The surface this antibody covers is a stretch of β-strands and neighbouring loops on an ASCH domain-containing protein from Pontibacter. Aromatic and aliphatic side chains lie there among polar and charged ones. The binder is an Fv, made of a VH and a VL domain.

The target sequence: MTKAETEIIDHLHFHEKYLELVQQRRKTSTVRLGYVLPNAIQLPLVFGDMPLPEKAQIEKLDFTKSFSDLTEADALTDGFESLETLRADLKVFYPDITAEDRCTIIYFKLLPA

The starting Fv: VH: QVQLVQSGAEVKKPGSSVKVSCKASGGSFKHDLISWVRQAPGQGLEWMGWIFPVTGAANYAQKFQGRVIITADESSNTAYMELNSLKSEDTAVYYCAKSDLLLDPDEPEPLLWILDIWGQGTMVTVSS VL: DIVLTQTPLSLPVSLGDQASISCRSSQSLSNSDGNNYLHWYLQKPGQSPKLLIYKASNRASGVPDRFSGSGSGTDFTLKISRVEAEDLGVYFCSQALKINTRTFGAGTKLELK

Computed backbone of the complex, before any changes:
């Protein structure tokens, strides 16, 4: 019996390059490596080193997909043009990611401050 | 629909321990949060903690920290709650309950953190 | 910890009466999304609790129209327009804004006079 580690997060942290996509509501999900649980229904947002006054409302969680199970629909809600571009981005943030690695998809909605 | 079936009633002496089981049927619970909630006779509900069965990660209400151990066996679709150093004040019905964290395209809105499926309860009586 | 205070603790009624149950929170349960994260459960005699109302005013599946929830911020009300025998039992309000804290009100017993 092998247990995977669970990360409980108290904020959603993004690279600053995603700020505009999130503010435009074109990025409404994020793919994380492993099992990730939010500690609250609403989380603070941080882009790079910059916290926003707005919060994210956590809408849904999906634990059912490995890296290889990700779909075009998953890429589109994450704000990417294609699955290929999503996977390329994930490999930048997680260079050792493999086809079998578990992913968590966090669906969120940007709330006004 | 998932159903939660709990082990039978127990009578315990002060200072002993109890381990209550909660088996899911009609679907896997491994990606759900399974909570334990107790109810003393004639009293309200008291949340004890949760487990995420797929990883075994668990967390406990501060009142029960150090006395409760919540575990799960994902292969048997069963969660367990063990309460140690029992006192007469621990006499209660113990419930397991689950929150559905998975995206279901047929559901209009997930009930994040809400306990929507409950087991039938297990009476634990602590008396000398 | 968020404390939920229910009133009354006992509510004697006749069948066909309107019933009203109050829940007050020690902290606001409102979010900027316009939702209030206060939930109601009914525990009928000899049964486990069942979800009745979620997010202050949304009826769970199968819950009759005679049940309505209202309120915002710290003050919430559950109403039953015409009490039926199957409505007897204990009503609990609840909140779970954070993954590690869930609290319940003390309960309101709806019982026949």
């Amino acid at each position: 019996m092998t247990k995977a580690e669970t990360e409980i997060i108290d904020h959603l942290h993004f690279h600053e390059k995603y700020l505009e996509l999130v503010q435009q509501r074109r990025k409404t999900s994020t793919v994380r490596l492993g099992y990730v649980l939010p500690n609250a229904i609403q989380l603070p947002l941080v882009f790079g080193d910059m916290p926003l006054p707005e919060k994210a409302q956590i809408e849904k969680l999906d634990f059912t997909k490995s890296f290889s199970d990700l779909t075009e629909a998953d890429a589109l809600t994450d704000g990417f043009e294609s699955l290929e571009t999503l996977r390329a981005d994930l490999k930048v943030f997680y260079p050792d990611i493999t086809a079998e690695d578990r992913c968590t998809i966090i669906y969120f909605k940007l709330l006004p401050a | 629909q998932v159903q939660l079936v709990q082990s039978g009633a127990e009578v315990k002496k002060p200072g002993s321990s109890v381990k209550v089981s909660c088996k899911a049927s009609g679907g896997s619970f491994k990606h759900d949060l399974i909570s334990w909630v107790r109810q003393a006779p004639g009293q309200g509900l008291e949340w004890m903690g949760w487990i995420f069965p797929v990883t075994g990660a668990a967390n406990y209400a501060q009142k029960f920290q150090g006395r409760v151990i919540i575990t799960a066996d994902e292969s048997s679709n069963t969660a367990y709650m063990e309460l140690n150093s029992l006192k007469s004040e621990d006499t209660a019905v113990y419930y397991c309950a689950k929150s559905d964290l998975l995206l279901d395209p047929d559901e209009p809105e997930p009930l994040l953190w809400i306990l929507d499926i409950w087991g039938q309860g297990t009476m634990v009586t602590v008396s000398s | 910890d968020i404390v939920l205070t229910q009133t009354p603790l006992s509510l004697p009624v006749s069948l066909g009466d309107q019933a009203s149950i109050s829940c007050r929170s020690s902290q606001s349960l409102s979010n900027s999304d316009g939702n209030n994260y206060l939930h109601w459960y009914l525990q009928k005699p000899g049964q486990s609790p069942k979800l009745l109302i979620y997010k202050a005013s949304n009826r769970a599946s199968g819950v009759p129209d005679r049940f309505s929830g209202s309120g915002s911020g710290t003050d919430f009300t559950l109403k039953i327009s015409r009490v039926e025998a199957e409505d007897l039992g204990v009503y609990f309000c609840s909140q779970a804004l954070k993954i590690n804290t869930r609290t319940f009100g003390a309960g309101t017993k709806l019982e026949l006079k």

Numbering runs sequentially along each chain and follows no antibody scheme. Binder residues are marked VH or VL, and all others belong to the target. Every structure and outcome here is a prediction about the interface, and none has been checked by experiment.

At the start, VH faces Tyr35, Leu37 and Phe63, while VL lies along Asn39 to Gln42 and reaches the target's C-terminus. Each mutant is compared with the parent, the best design so far.

## VH 33 and VH 101

What happens when VH Leu33Gln in CDR-H1 is combined with VH Leu101Ile in CDR-H3? Predicted binding is much weaker. The mutant cannot be placed on the target with confidence. In the parent, VH Leu33 grazes Leu37 and VH Leu101 rests on Phe63. A polar amide or a β-branched side chain may fit these greasy surroundings poorly, but we cannot tell which matters.

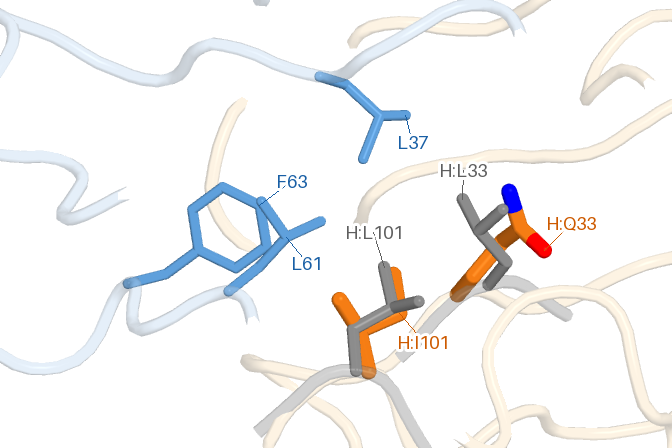
VH Leu101Ile and VH Leu33Gln near Leu37, Leu61 and Phe63, with old side chains gray, new ones orange and target residues blue. The close-ups each come from a single predicted structure, whose polar contacts are dashed; the text follows the consensus of the predictions, so the two can differ.

## VH 33 and VL 97

How does VH Leu33Phe fare alongside VL Leu97Ile in CDR-L3? The pair is strongly disfavored by the calculation. The new ring packs on Leu37, and VL Ile97 keeps the backbone hydrogen bond to Ile41. However, VL Ile99 leaves Leu37, VH Trp113 leaves Pro38 and VH Leu112 leaves Ile58. The ring may crowd its neighbours, at a cost that a new backbone bond from VH Leu111 to Glu59 does not repay.

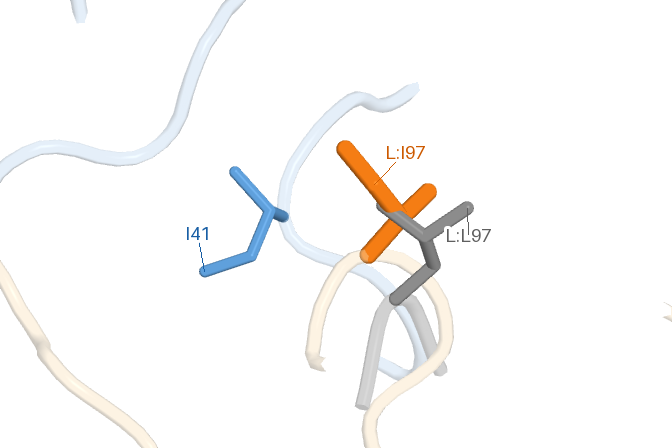
VL Leu97Ile beside Ile41.

## VH 52 and VL 97

Suppose VL Leu97Ile goes instead with VH Phe52Leu in CDR-H2? This mutant comes out behind in the prediction. VH Phe52 spans Tyr35, Leu37 and Phe63, whereas leucine no longer reaches Tyr35. The backbone bond at VL 97 survives, so the lost aromatic contact is the likelier cause.

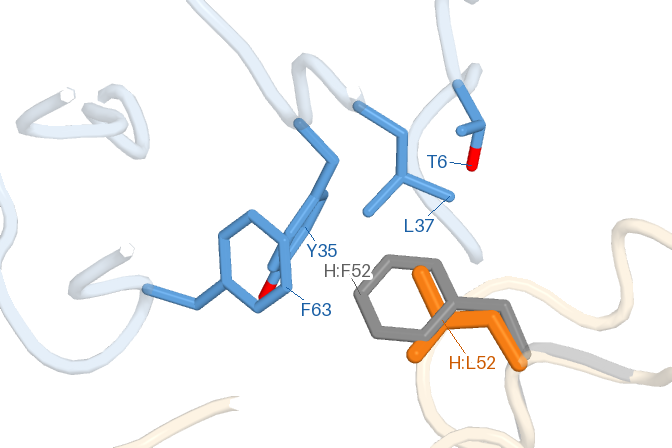
VH Phe52Leu with Thr6, Tyr35, Leu37 and Phe63.

## VL 32 and VL 99

What do two arginines do, VL Ser32Arg in CDR-L1 and VL Ile99Arg in CDR-L3? They are expected to reduce affinity sharply. VL Arg32 keeps the hydrogen bond to the Pro112 backbone and adds packing on Leu111 and Ala113. VL Arg99 reaches Ile8 but gives up both Leu37 and the backbone bond to Asn39. A long, charged side chain at that hydrophobic spot is the more plausible culprit.

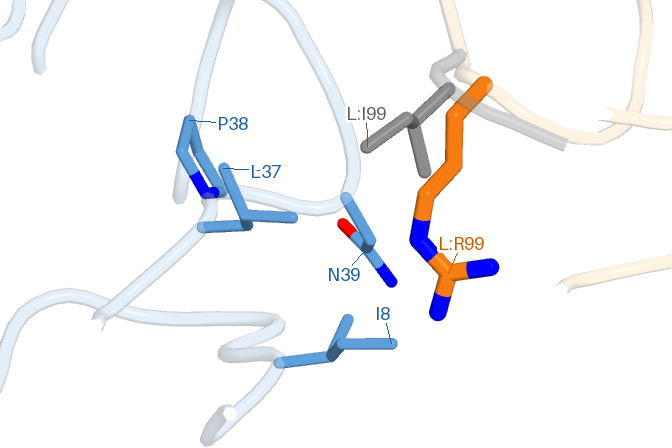
VL Ile99Arg with Ile8, Leu37, Pro38 and Asn39.

## VH 55 and VL 98

Where do VH Thr55Pro and VL Lys98Val leave us? Far behind in the prediction, with no reliable pose. The parent's VH Thr55 packs on Ala4, Thr6 and Tyr35 and hydrogen-bonds to Thr6, while VL Lys98 only brushes Asn39 and Ala40. Proline has neither a hydroxyl nor a backbone NH and may distort CDR-H2, though the valine could contribute too.

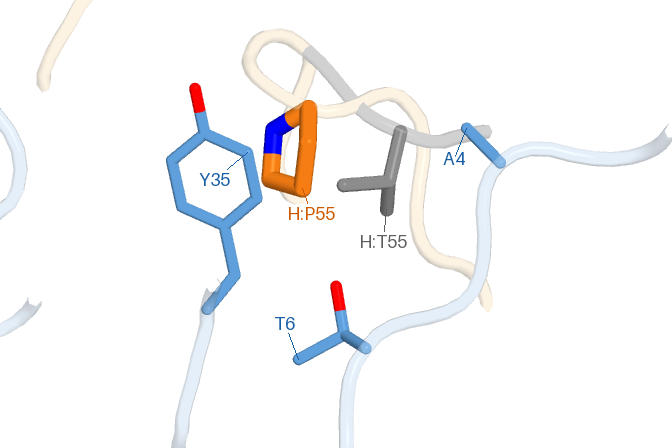
VH Thr55Pro near Ala4, Thr6 and Tyr35.

## VH 52

What is the effect of VH Phe52Thr alone? Predicted binding is greatly reduced, and no dependable pose emerges. With a single mutation, the responsibility is clear. A short, polar threonine presumably cannot cover the surface that the ring occupies among Tyr35, Leu37 and Phe63.

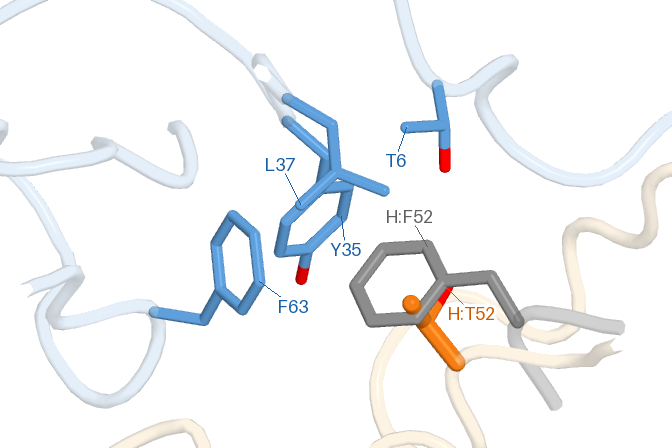
VH Phe52Thr with Thr6, Tyr35, Leu37 and Phe63.

## VL 32 and VL 99 again

How about VL Ser32Thr with VL Ile99Phe? Predicted binding is weaker. The threonine loses serine's hydrogen bond to Pro112 and only skims the C-terminus. The phenylalanine keeps the backbone bond to Asn39 but trades Leu37 for Pro38. Both replacements of VL Ile99 thus let go of Leu37, which suggests that isoleucine's shape fits there.

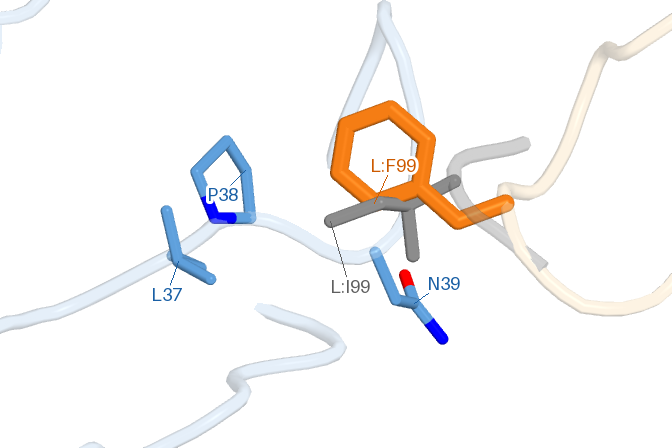
VL Ile99Phe with Leu37, Pro38 and Asn39.

## VH 57 and VH 102

What follows from VH Ala57Pro in CDR-H2 and VH Leu102His in CDR-H3? The calculation disfavors them heavily. Proline, like alanine, hardly meets Thr6. VH Leu102 packs on Phe63 and Thr64, but the more polar histidine merely grazes Leu61 and Phe63. VL Ile99 also slips off Leu37. These losses seem to outweigh new contacts with Asp62 and Ala40 elsewhere.

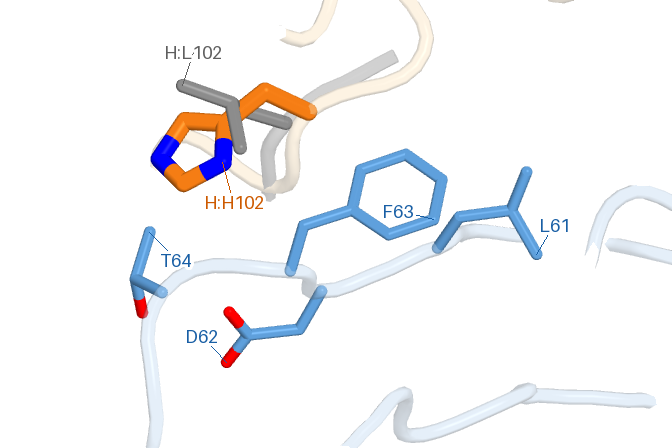
VH Leu102His with Leu61, Asp62, Phe63 and Thr64.

## VH 57 and VH 102 again

And if VH Ala57Pro is paired with VH Leu102Lys? Predicted binding is again much weaker. Proline now packs on Thr6, but lysine finds no stable partner, and contacts with Ala4, Leu37 and Ile58 disappear elsewhere. A charge probably suits the surface around Phe63 poorly, although the proline shared by both mutants could also be responsible.

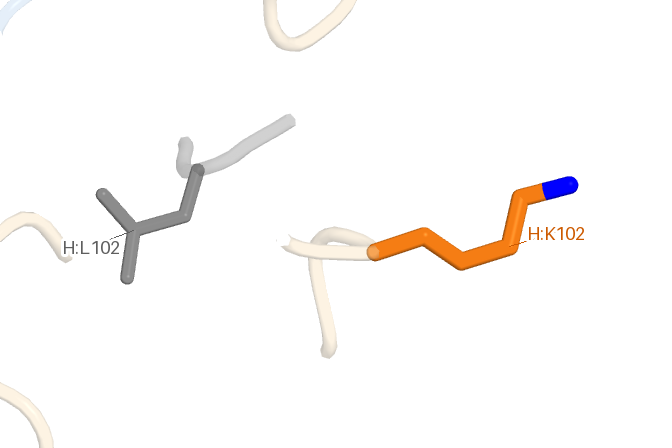
VH Leu102Lys, with the old binder laid onto the new pose and no target residue near enough to draw.

## VH 55 and VH 102

What does the calculation make of VH Thr55Ile with VH Leu102Phe? It puts them far behind the parent. Isoleucine still touches Thr6 and Tyr35 but loses Ala4 and, lacking a hydroxyl, the hydrogen bond. Phenylalanine moves off Phe63 and Thr64 onto Asp62. Adding hydrophobic bulk appears to be no substitute for fit.

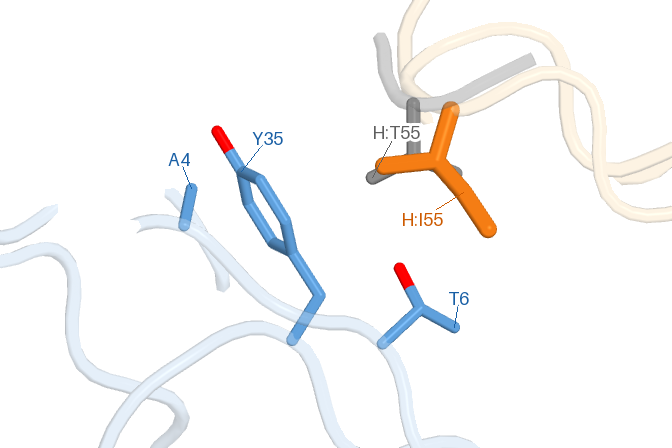
VH Thr55Ile with Ala4, Thr6 and Tyr35.

## VH 52 and VL 33

What comes of VH Phe52Val together with VL Asp33Tyr in CDR-L1? Predicted binding is greatly reduced, and the model settles on no trustworthy pose. Valine resembles threonine in size but is nonpolar, hinting that VH 52 needs reach as well as hydrophobicity. That reading is tentative, since tyrosine also adds bulk where VL Asp33 meets Leu111.

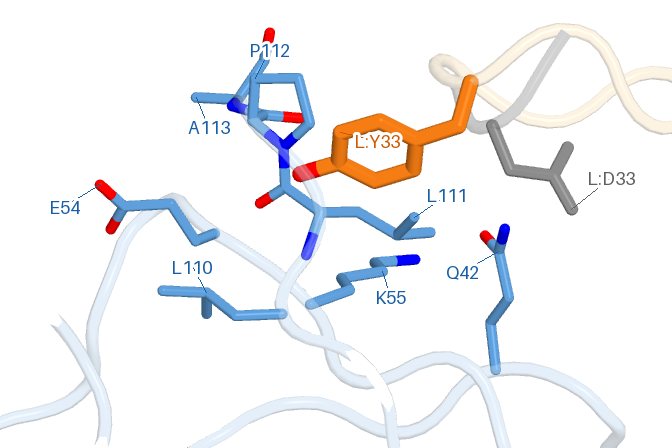
VL Asp33Tyr, laid onto the parent's pose, near Gln42, Glu54, Lys55 and Leu110 to Ala113.

## VH 31 and VL 32

How do VH His31Tyr in CDR-H1 and VL Ser32Leu compare with the parent? They come out ahead in the prediction, and this mutant becomes the parent. Tyrosine keeps histidine's contacts with Phe63 and Thr64 and extends to Tyr35. Leucine exchanges the hydrogen bond to Pro112 for packing on Lys55 and Leu111. Broader nonpolar contact at either site could explain the gain, which comes even though the backbone bond from VL Leu97 to Ile41 drops out of this model.

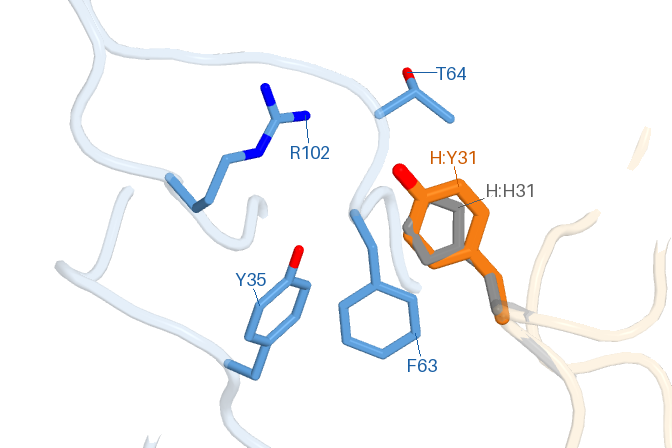
VH His31Tyr with Tyr35, Phe63, Thr64 and Arg102.

## VH 57

What does VH Ala57His do on this new background? It is expected to enhance affinity, and it is carried forward. Alanine touches only Thr6, while the imidazole ring reaches Ile8 too, plausibly filling vacant space. CDR-H3 also adjusts, with VH Leu111 taking over Ile58 from VH Leu112 and bonding to its backbone. The gain belongs to this one mutation, though it may be partly indirect.

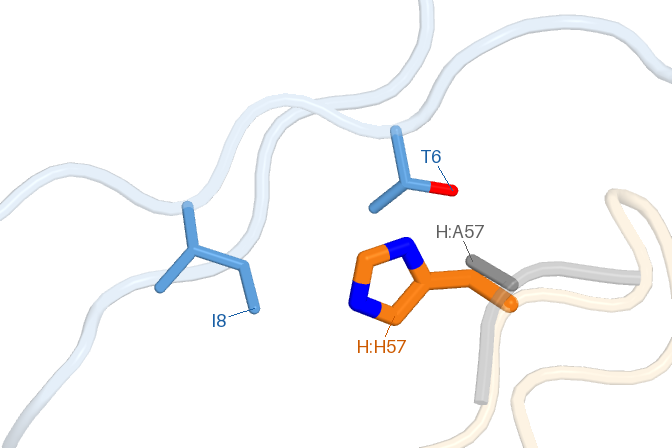
VH Ala57His with Thr6 and Ile8.

## VH 31 and VL 33

What if we make VH Tyr31Ile and VL Asp33Glu? Predicted binding is much weaker. Isoleucine holds Phe63 but loses Thr64. Glutamate stays on Leu111 and adds a salt bridge to Lys109, while VL Asn31 leaves Gln42. Removing the flat ring at VH 31 is a reasonable explanation, and the new charge pair is not enough to rescue this mutant.

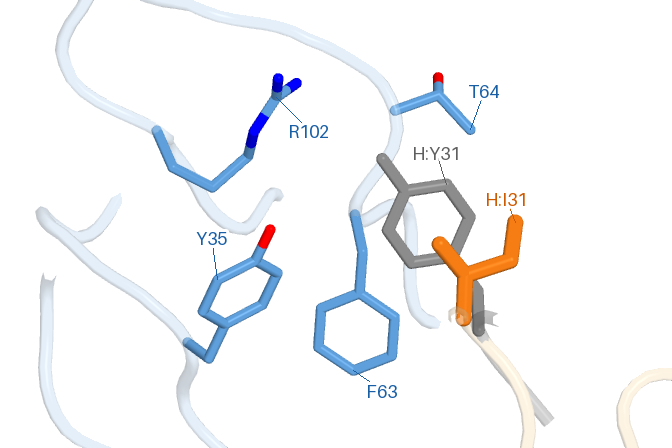
VH Tyr31Ile with Tyr35, Phe63, Thr64 and Arg102.

## VH 111 and VL 97

How is VH Leu111Phe in CDR-H3 received with VL Leu97Asp? Predicted binding is essentially unchanged, so the parent stays. Phenylalanine packs on Ile58 but loses Ile41 and the backbone bond to Ile58. Aspartate gives up leucine's packing and backbone bond to Ile41, both present in this parent. VL Asp33 gains Gln57, but the contacts do not really explain why so much loss costs so little.

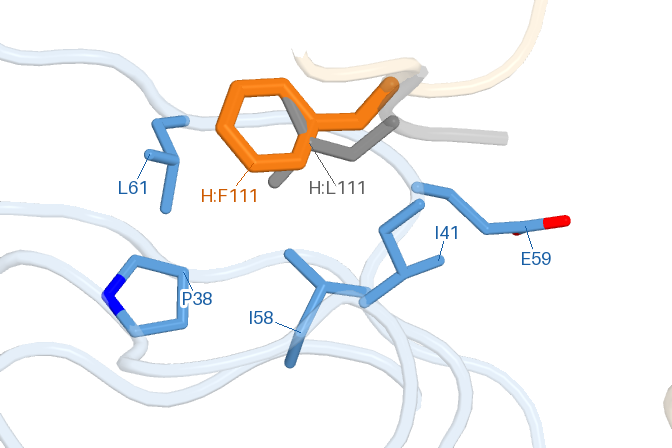
VH Leu111Phe with Pro38, Ile41, Ile58, Glu59 and Leu61.

## VH 109

What does reversing a charge in CDR-H3, VH Glu109Lys, bring? The prediction is about level, and the mutation is not kept. Either side chain only brushes Glu59. Opposite charges might be expected to attract, but no salt bridge appears, probably because this position lies at the rim, where water screens them.

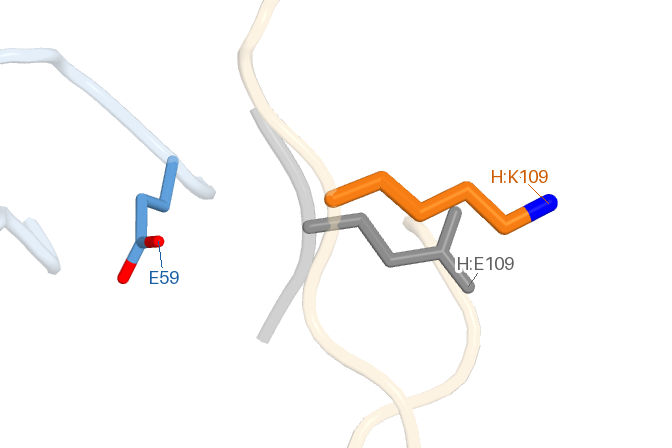
VH Glu109Lys near Glu59.

## VH 102 and VH 113

How does CDR-H3 respond to VH Leu102Met with VH Trp113Phe? Predicted binding is improved, and both mutations are kept. In this parent VH Leu102 lies against Lys60, whereas the flexible, unbranched methionine lies across Asp62, Phe63 and Thr64. Phenylalanine retains tryptophan's contacts with Pro38, Ala40 and Ile41, dropping Asn39. VH Leu101 gains a backbone bond to Leu61 as VH Leu111 releases Ile58. The loop seems to sit better, but neither mutation can claim that alone.

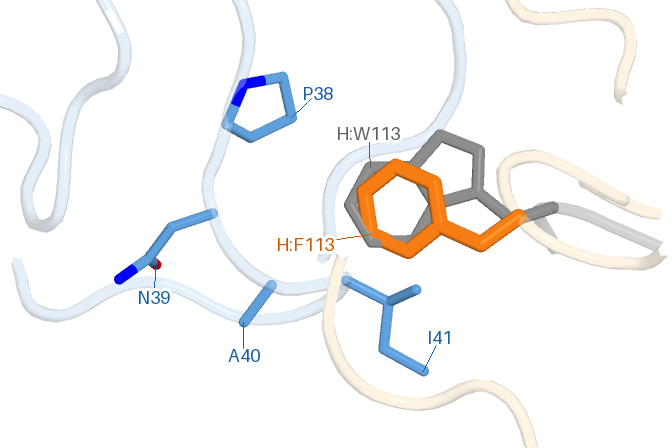
VH Trp113Phe with Pro38, Asn39, Ala40 and Ile41.

## What the target asks for

That mutant is the best design overall, with a confidently modelled interface and predicted binding far stronger than at the start. It carries VH His31Tyr, VH Ala57His, VH Leu102Met, VH Trp113Phe and VL Ser32Leu.

Its sequence: VH: QVQLVQSGAEVKKPGSSVKVSCKASGGSFKYDLISWVRQAPGQGLEWMGWIFPVTGHANYAQKFQGRVIITADESSNTAYMELNSLKSEDTAVYYCAKSDLMLDPDEPEPLLFILDIWGQGTMVTVSS VL: DIVLTQTPLSLPVSLGDQASISCRSSQSLSNLDGNNYLHWYLQKPGQSPKLLIYKASNRASGVPDRFSGSGSGTDFTLKISRVEAEDLGVYFCSQALKINTRTFGAGTKLELK

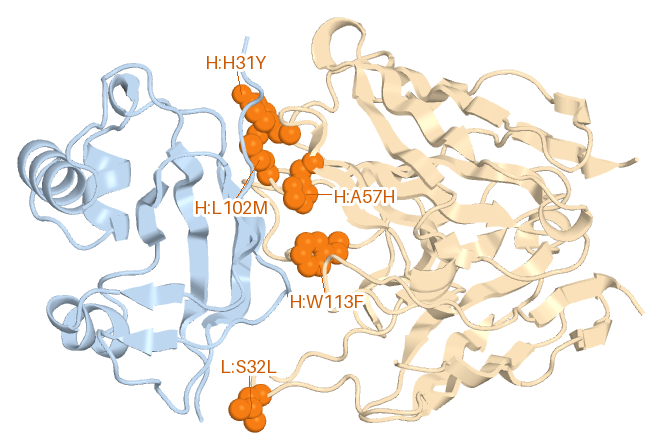
The final complex, target pale blue and binder pale orange, with side chains that differ from the start as orange spheres.

The predictions favor aromatic cover for the patch formed by Tyr35, Leu37 and Phe63. Phenylalanine at VH 52 has the firmest support, with tyrosine at VH 31 beside it. Toward the target's N-terminus, they favor histidine at VH 57 to reach Ile8, and threonine at VH 55 to hydrogen-bond with Thr6.

The remaining preferences rest on paired mutations and are less certain. Phe63 and Thr64 seem to suit a flexible nonpolar chain such as methionine at VH 102. The stretch from Leu37 to Ile41 takes phenylalanine at VH 113 and isoleucine at VL 99, with its backbone bond to Asn39. The C-terminus accommodates leucine at VL 32.

The calculations argue against shrinking VH 52, and more tentatively against proline in CDR-H2, a charge or ring at VH 102 or VL 99, and replacing VH Leu33. Charge pairing at the rim brings no predicted gain in these mutants. What the predictions reward is well-fitted packing that keeps hold of the hydrophobic patch.